The binder, an antibody Fv, covers a patch of helices and loops on a DUF6647 domain-containing protein from a Candidatus Competibacteraceae bacterium. This surface mixes charged and polar side chains with prolines and aromatic rings.

Target sequence: MNEIIASLMAWAVSQSGYSAPPVLPVIEYLPTQAFVEQVCPHSAQCTVRGYYADGSKTIVLDESLRELKQNRRARAMLVHEMVHYLQDRSGRWGAKTCQTWIEREREAYRAQLRYLATQGVHPTLLLMPPFNVAKCKETMAERPAGEQL

Starting binder: VH: EVQLQESGPSLVKPSQTLSLTCSVTGDFFFFNRWSWIRKFPGNKLEYMGYILNDGSTYYHPSLKSRISITRDTSKNQYYLQLNSVTTEDTATYYCASWIYGVWGAGTTVTVSS VL: DIVLTQSPATLSVTPGDSVSLSCRASQSINILLHWYQQKSHESPRLLIKYSYILQSGIPSRFSGSGSGTDFTLSINSVETEDFGMYFCQQSNNGRFTFGGGTKLEIK

Structure prediction before any mutation:
């Protein structure tokens, strides 16, 4: 388990350009009903399976993602949240605007999608989600980091 | 580190509107429920409601005709308005963040002539 | 609307006793039940989330159990700092309500 976490962090560092962290984030797992209640209280269709809140030093994952060794999508999701951990630690992202949210998500998805490519996912399935300021204002509260592919 | 602080009047006359502000520091939340809770004399808690980052709200049914929760993300603040107060609205009012479990210190509001 | 009934209303104990506090929901809420402690002149403090998940910094003498409608907060060997009010709170369907509270007091 610790070897996988360290390997994924090294990947996240290599793909994002942030400095390697001296301390790995804590990873917590929640039962699915608790996770969905926490992140999607008003949605019947919740696709969120992970998040990282700035300052928490903790990545929270849905319990279905616990088996990292066997699940390349779980590993890719964790890479996405690790980029958010690195962004938080960097001190680079002071302003909380739609523009900064978009750029933070693009960095996290880039690392995630490149990881999936190394895991044999076909390039036609590796699409960066579209982003723009109008969409950000519309979906900011409903579109968390760490969306599963 | 996330911190919350309530501010507003400590005394409000019956039939007036109670207005409180919650100031949030150290927060960048996508999933925060920006909540108001009150504690009555006699140690009873009431969850008054919350607002999400997209502006959607939940209000306790007993308060729905009188309550409004709004936010100003540019100031990192959110607000409680409770219309037509009576002496039964005398309580300590708290703001709270659901995702972190963090509460403000509370502000006591007395409704009296 | 989901009503939470806490019992007993008051529990008088000597430090070192082990106690259980009950919270009953008017309908099933799965594990979406949370426990708070409030001491005099303090804000409520989250002890347990989702029935049994002990929060960071909370002593291991606290534990929670239950699902559906019947929930229990247990304190193994009560300490003097544990006296105060205990509240359960549910989060089912994004509709939050509190129980009436249990006062834990020194005998």
């Amino acid at each position: 388990m610790n070897e996988i976490i360290a390997s994924l962090m090294a990947w996240a560092v290599s793909q994002s350009g942030y400095s390697a962290p001296p301390v790995l984030p804590v990873i917590e797992y929640l039962p699915t009903q608790a996770f969905v209640e926490q992140v999607c209280p008003h949605s019947a269709q919740c696709t969120v399976r992970g998040y990282y809140a700035d300052g928490s030093k903790t990545i929270v994952l849905d319990e279905s993602l616990r088996e990292l060794k066997q699940n390349r999508r779980a590993r890719a999701m964790l890479v996405h949240e690790m980029v958010h951990y690195l962004q938080d630690r960097s001190g680079r992202w002071g302003a909380k605007t739609c523009q900064t949210w978009i750029e933070r998500e693009r960095e996290a998805y880039r690392a995630q999608l490149r990881y999936l490519a190394t895991q044999g996912v076909h390039p036609t399935l590796l699409l960066m989600p579209p982003f723009n300021v109008a969409k950000c204002k519309e979906t900011m509260a409903e579109r968390p980091a760490g969306e599963q592919l | 580190e996330v911190q919350l602080q309530e501010s507003g009047p400590s005394l409000v006359k019956p039939s007036q509107t109670l207005s409180l502000t919650c100031s949030v520091t150290g927060d960048f939340f996508f999933f925060n429920r920006w909540s108001w809770i009150r504690k009555f004399p006699g140690n009873k808690l009431e969850y008054m409601g919350y607002i999400l980052n997209d502006g959607s709200t939940y209000y306790h049914p007993s308060l729905k005709s009188r309550i409004s929760i709004t936010r100003d993300t540019s100031k990192n603040q959110y607000y409680l308005q409770l219309n037509s107060v009576t002496t039964e609205d005398t309580a300590t009012y708290y703001c709270a963040s659901w995702i972190y479990g963090v509460w403000g210190a509370g502000t006591t509001v007395t409704v009296s002539s | 609307d989901i009503v939470l009934t806490q019992s007993p209303a008051t529990l008088s104990v000597t430090p070192g006793d082990s106690v259980s506090l009950s919270c009953r929901a008017s309908q099933s809420i799965n594990i979406l039940l949370h426990w708070y402690q409030q001491k005099s002149h303090e804000s409520p403090r989250l002890l347990i989330k989702y029935s049994y998940i002990l929060q960071s910094g909370i002593p291991s003498r606290f534990s929670g159990s239950g699902s559906g409608t019947d929930f229990t907060l247990s304190i193994n060997s009560v300490e003097t700092e544990d006296f105060g009010m205990y509240f359960c709170q549910q989060s089912n369907n994004g509709r939050f309500t509190f129980g009436g509270g249990t006062k834990l007091e020194i005998k």

All structures and binding changes here are computed predictions, not experimental observations. Numbering runs sequentially along each chain, without an antibody numbering scheme. Each candidate is made from and compared with the template, the best design so far.

## Candidate 1

True or false: heavy-chain F to W at position 28, with light-chain Y to L at position 50, loosens binding? True; predicted binding is far weaker.

In the template, heavy-chain F28 rests against target M140, while light-chain Y50 hydrogen-bonds to target E37 and the backbone of A34. Leucine's side chain cannot form those bonds. The candidate has no reliable modelled placement, however, and either edit could be responsible.

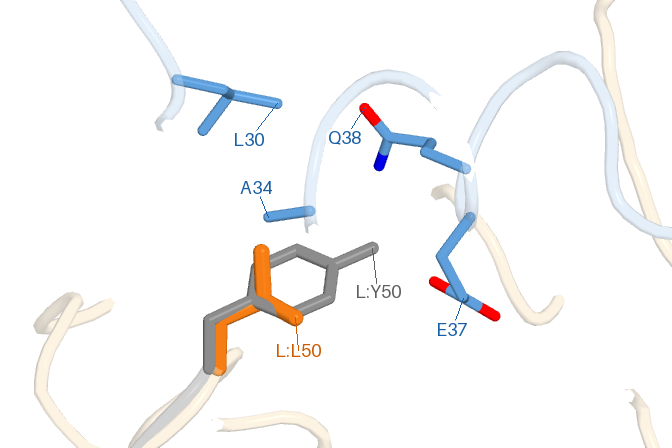
Light-chain Y to L at position 50, overlaid on the template, with the old side chain gray, the new orange, and target L30, A34, E37 and Q38 blue. These views use one predicted model apiece and draw its polar contacts as dashes; the description keeps to bonds found in a majority of the models.

## Candidate 2

Is binding better or worse with heavy-chain S to L at position 56 and light-chain Y to E at position 50? Far worse, the model predicts.

Heavy-chain S56 only grazes target H42. Glutamate in place of light-chain Y50 could repel target E37, but the new contacts are uncertain and the two effects cannot be separated.

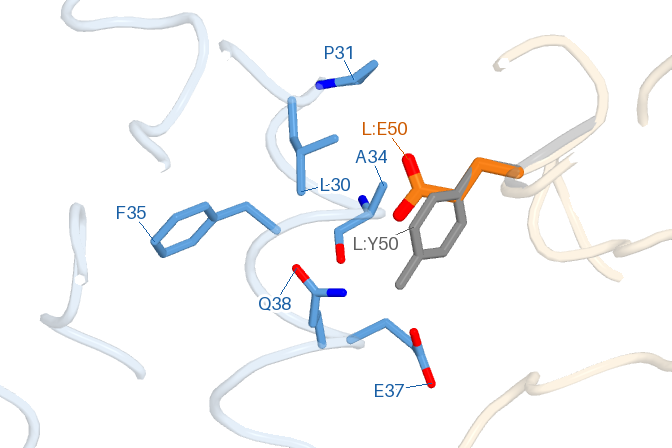
Light-chain Y to E at position 50, overlaid near target A34, E37 and Q38.

## Candidate 3

Would heavy-chain G to W at position 26 impair recognition? No; predicted recognition holds about steady.

Glycine scarcely reaches target K96, whereas tryptophan lies against target D54 and K96. Light-chain Y50 also gains contact with target Q38. Extra contact need not bring a benefit, and the template stays unchanged.

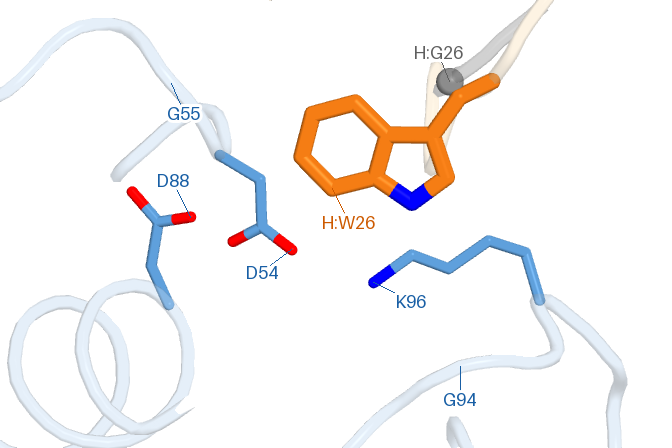
Heavy-chain G to W at position 26, in the candidate's pose, near target D54 and K96.

## Candidate 4

Is it true that light-chain I to K at position 31 and Y to R at position 50 weaken binding? Yes; computed binding is much weaker.

Light-chain I31 makes a nonpolar contact with target P31, and light-chain Y50 sits against target A34. Flexible, charged replacements may fit these surfaces poorly, though no dependable structure emerges to show it.

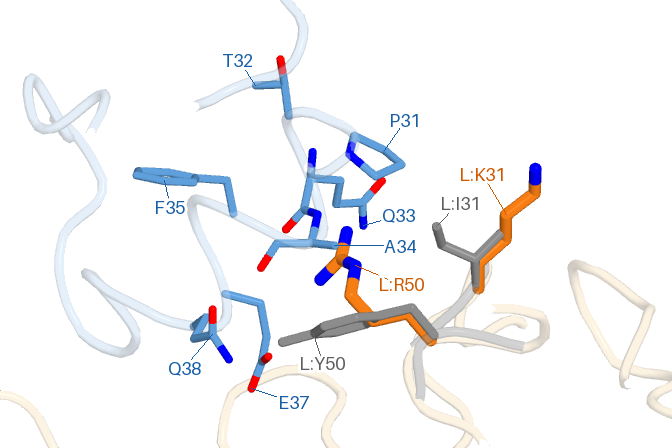
Light-chain I to K at position 31 and Y to R at position 50, overlaid near target P31, A34 and E37.

## Candidate 5

Does heavy-chain R to N at position 33 leave binding better or worse? Far worse, by prediction.

Arginine forms a salt bridge with target E37, hydrogen-bonds to its backbone and leans on target P41. Asparagine is shorter and neutral, so it probably lacks both the reach and the charge. The model cannot place this candidate confidently.

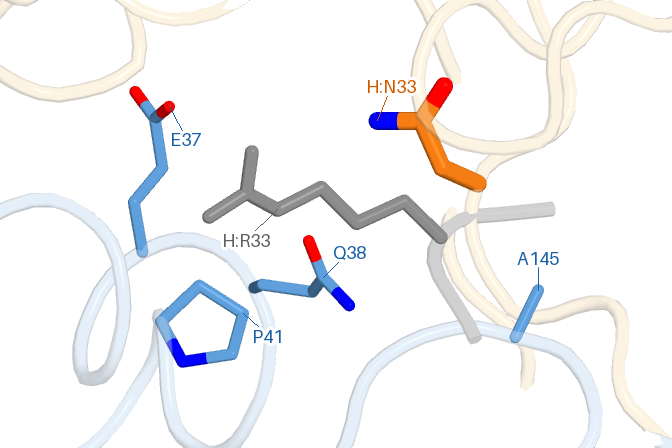
Heavy-chain R to N at position 33, near target E37, Q38 and P41.

## Candidate 6

Would light-chain Y to R at position 50, alone, impair recognition? Yes; predicted recognition is severely impaired.

A positive charge near target E37 sounds attractive, yet no trustworthy pose results. Tyrosine probably supplies a geometry that arginine cannot, with a rigid ring against target A34 and a hydroxyl positioned for hydrogen bonding.

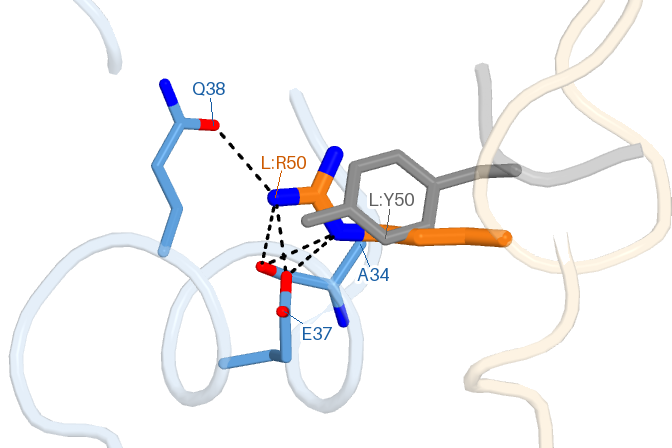
Light-chain Y to R at position 50, near target A34, E37 and Q38.

## Candidate 7

True or false: heavy-chain R to F at position 33, with light-chain Y to L at position 50, loosens binding? True; modelled binding falls sharply.

Two hydrogen-bond partners of target E37 become nonpolar, plausibly leaving its charge poorly satisfied. The new arrangement is unresolved, but the outcome agrees with the single edits at these positions.

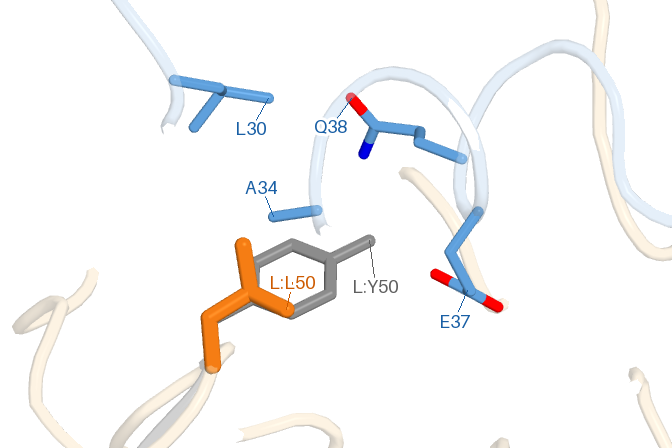
Light-chain Y to L at position 50, overlaid near target A34, E37 and Q38.

## Candidate 8

Is binding better or worse after heavy-chain F to H at position 28 and L to Q at position 52? Worse, as computed.

The original residues lie against target M140 and H42, respectively. More polar replacements may pack less well, though their placement is uncertain and neither edit is tested alone.

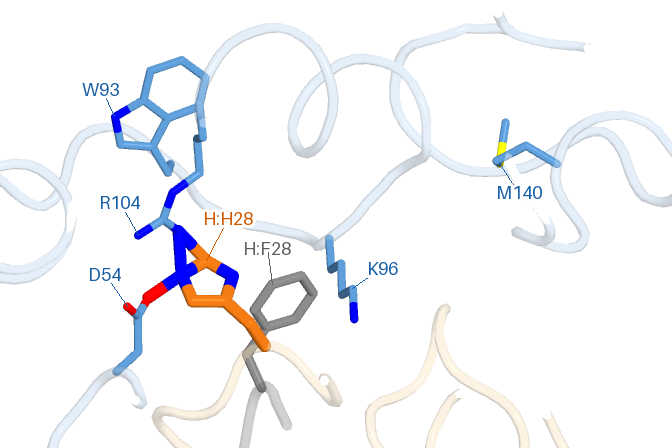
Heavy-chain F to H at position 28, near target K96 and M140.

## Candidate 9

Would heavy-chain N to D at position 32 impair recognition? No; recognition is predicted to improve, and this candidate becomes the template.

Neither residue touches the target consistently, so the effect is probably indirect. The binder shifts: heavy-chain R33 gains a hydrogen bond to the backbone of target Q38, and heavy-chain W98 settles against target E37. Less favorably, heavy-chain I99 leaves target Y51, and heavy-chain D27 approaches the similarly charged target D88.

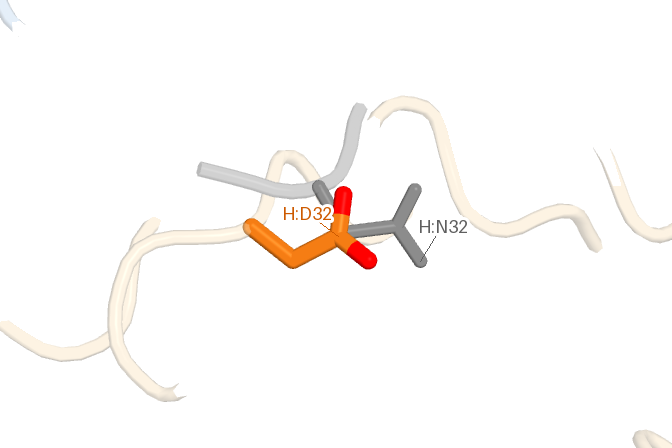
Heavy-chain N to D at position 32, with no target residue close enough to draw.

## Candidate 10

Is it true that heavy-chain W to F at position 98 and G to N at position 101 weaken binding? Yes; expected binding is far weaker.

In the new template, heavy-chain W98 touches and hydrogen-bonds to target E37, and phenylalanine lacks its ring NH donor. Heavy-chain G101 has no steady contact but may shape the loop. Without a reliable pose, both explanations remain open.

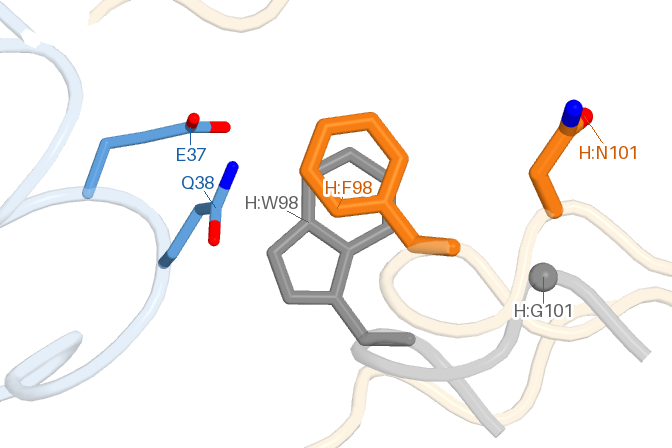
Heavy-chain W to F at position 98 and G to N at position 101, near target E37 and Q38.

## Candidate 11

Is the target bound more or less tightly with heavy-chain F to Y at position 28 and I to S at position 99? Much less tightly, the model predicts.

Heavy-chain F28 now rests on target K96, and heavy-chain I99 on target Q38. Small serine may leave a gap, or tyrosine's hydroxyl may fit badly; the candidate's contacts are too uncertain to decide.

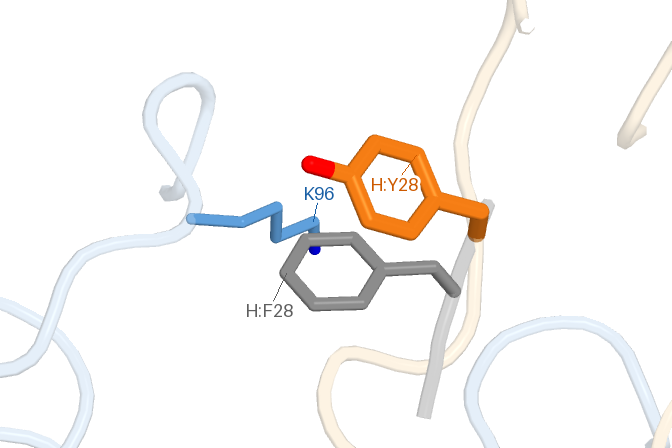
Heavy-chain F to Y at position 28, near target K96.

## Candidate 12

Would light-chain I to M at position 31 and N to H at position 92 impair recognition? Yes; predicted recognition declines.

The binder moves, and methionine meets target Q33 whereas isoleucine meets target P31. Losing that proline contact may matter. Light-chain position 92 makes no lasting contact before or after, though it could act indirectly.

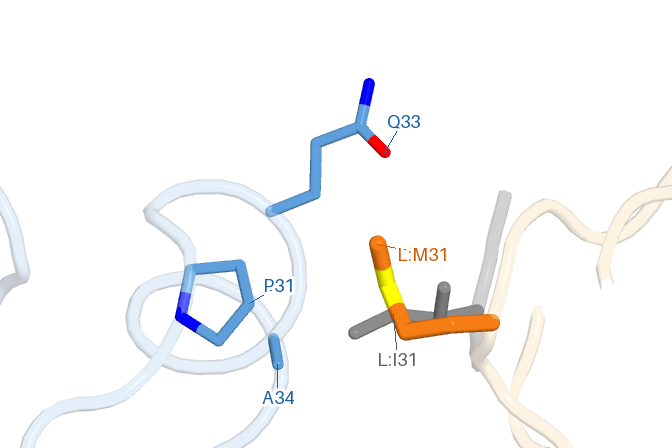
Light-chain I to M at position 31, near target P31, Q33 and A34.

## Candidate 13

True or false: heavy-chain F to I at position 31 loosens binding? True; computed binding drops steeply.

Phenylalanine lies against target W101, while isoleucine finds no steady partner. The pose shifts, separating heavy-chain D27 from target D54 and heavy-chain F28 from target K96, and breaking the bond from heavy-chain R33 to target Q38. Hydrophobicity alone seems insufficient without the ring's reach and flat face.

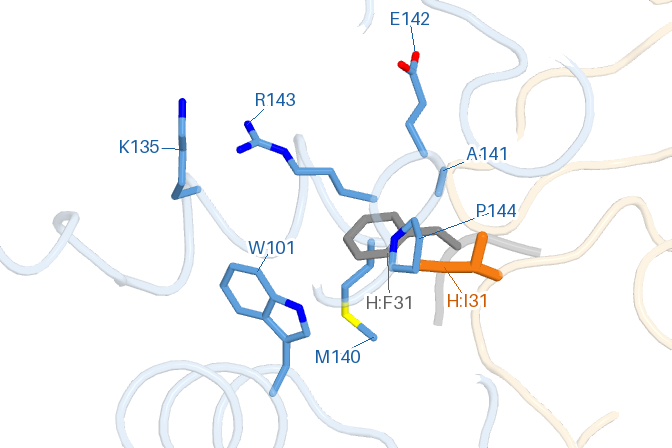
Heavy-chain F to I at position 31, near target W101, K135 and M140.

## Candidate 14

Is binding better or worse with heavy-chain L to I at position 52 and light-chain F to Y at position 96? Better, by prediction, and both edits join the template.

Isoleucine gives up leucine's contacts with target P41 and H42, while light-chain position 96 only brushes target E37 either way. As the binder shifts, heavy-chain I99 regains target Y51, but packing is lost between heavy-chain W98 and target E37, and between light-chain Y50 and target L30. These contacts do not clearly explain the gain, and neither edit can take sole credit.

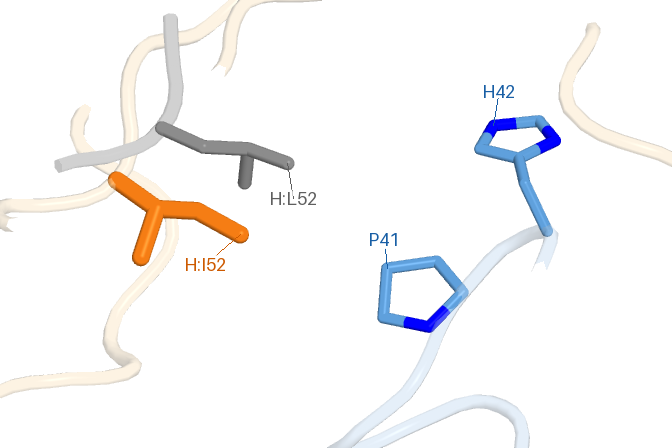
Heavy-chain L to I at position 52, near target P41 and H42.

## Candidate 15

Would heavy-chain G to R at position 26, with light-chain I to S at position 31, impair recognition? Yes; modelled recognition suffers greatly.

Arginine could repel target K96, which glycine just skims, and serine offers target P31 less nonpolar surface than isoleucine does. With no credible pose, both remain inferences.

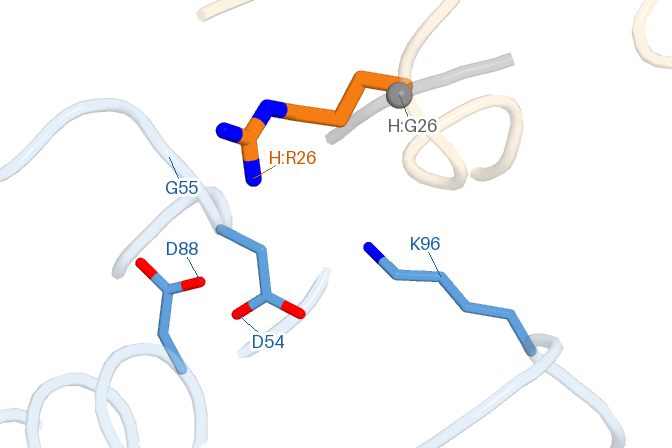
Heavy-chain G to R at position 26, near target D54, D88 and K96.

## What this target wants

The best design is candidate 14, carrying heavy-chain N to D at position 32 and L to I at position 52, plus light-chain F to Y at position 96. Its predicted binding is far better than the starting binder's, with moderate confidence in the interface.

Final binder: VH: EVQLQESGPSLVKPSQTLSLTCSVTGDFFFFDRWSWIRKFPGNKLEYMGYIINDGSTYYHPSLKSRISITRDTSKNQYYLQLNSVTTEDTATYYCASWIYGVWGAGTTVTVSS VL: DIVLTQSPATLSVTPGDSVSLSCRASQSINILLHWYQQKSHESPRLLIKYSYILQSGIPSRFSGSGSGTDFTLSINSVETEDFGMYFCQQSNNGRYTFGGGTKLEIK

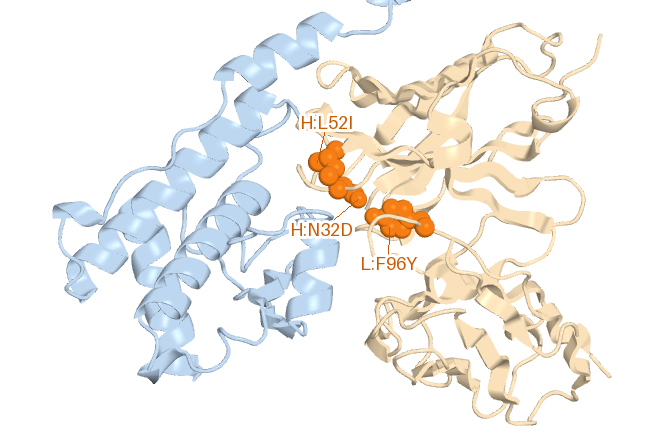
The final complex, with the target pale blue, the binder pale orange and the changed side chains as orange spheres.

The predictions favor surrounding target E37 with hydrogen-bond donors: a long, positive arginine at heavy-chain position 33 and a tyrosine at light-chain position 50, supported by light-chain S91. They also favor an aromatic ring at heavy-chain position 31, against target W101. Single edits support the arginine, the tyrosine and this ring.

Paired edits suggest, less firmly, keeping bulky, largely nonpolar residues at heavy-chain F28, W98 and I99 and light-chain I31. Untested contacts extend the modelled interface, including heavy-chain F29 and Y100 against target A53, and a salt bridge from heavy-chain D54 to target K135.

The predictions disfavor stripping target E37 of its partners, or exchanging fitted rings for charged or smaller side chains. They favor certain conservative edits beside the main contacts, which appear to adjust how the binder sits.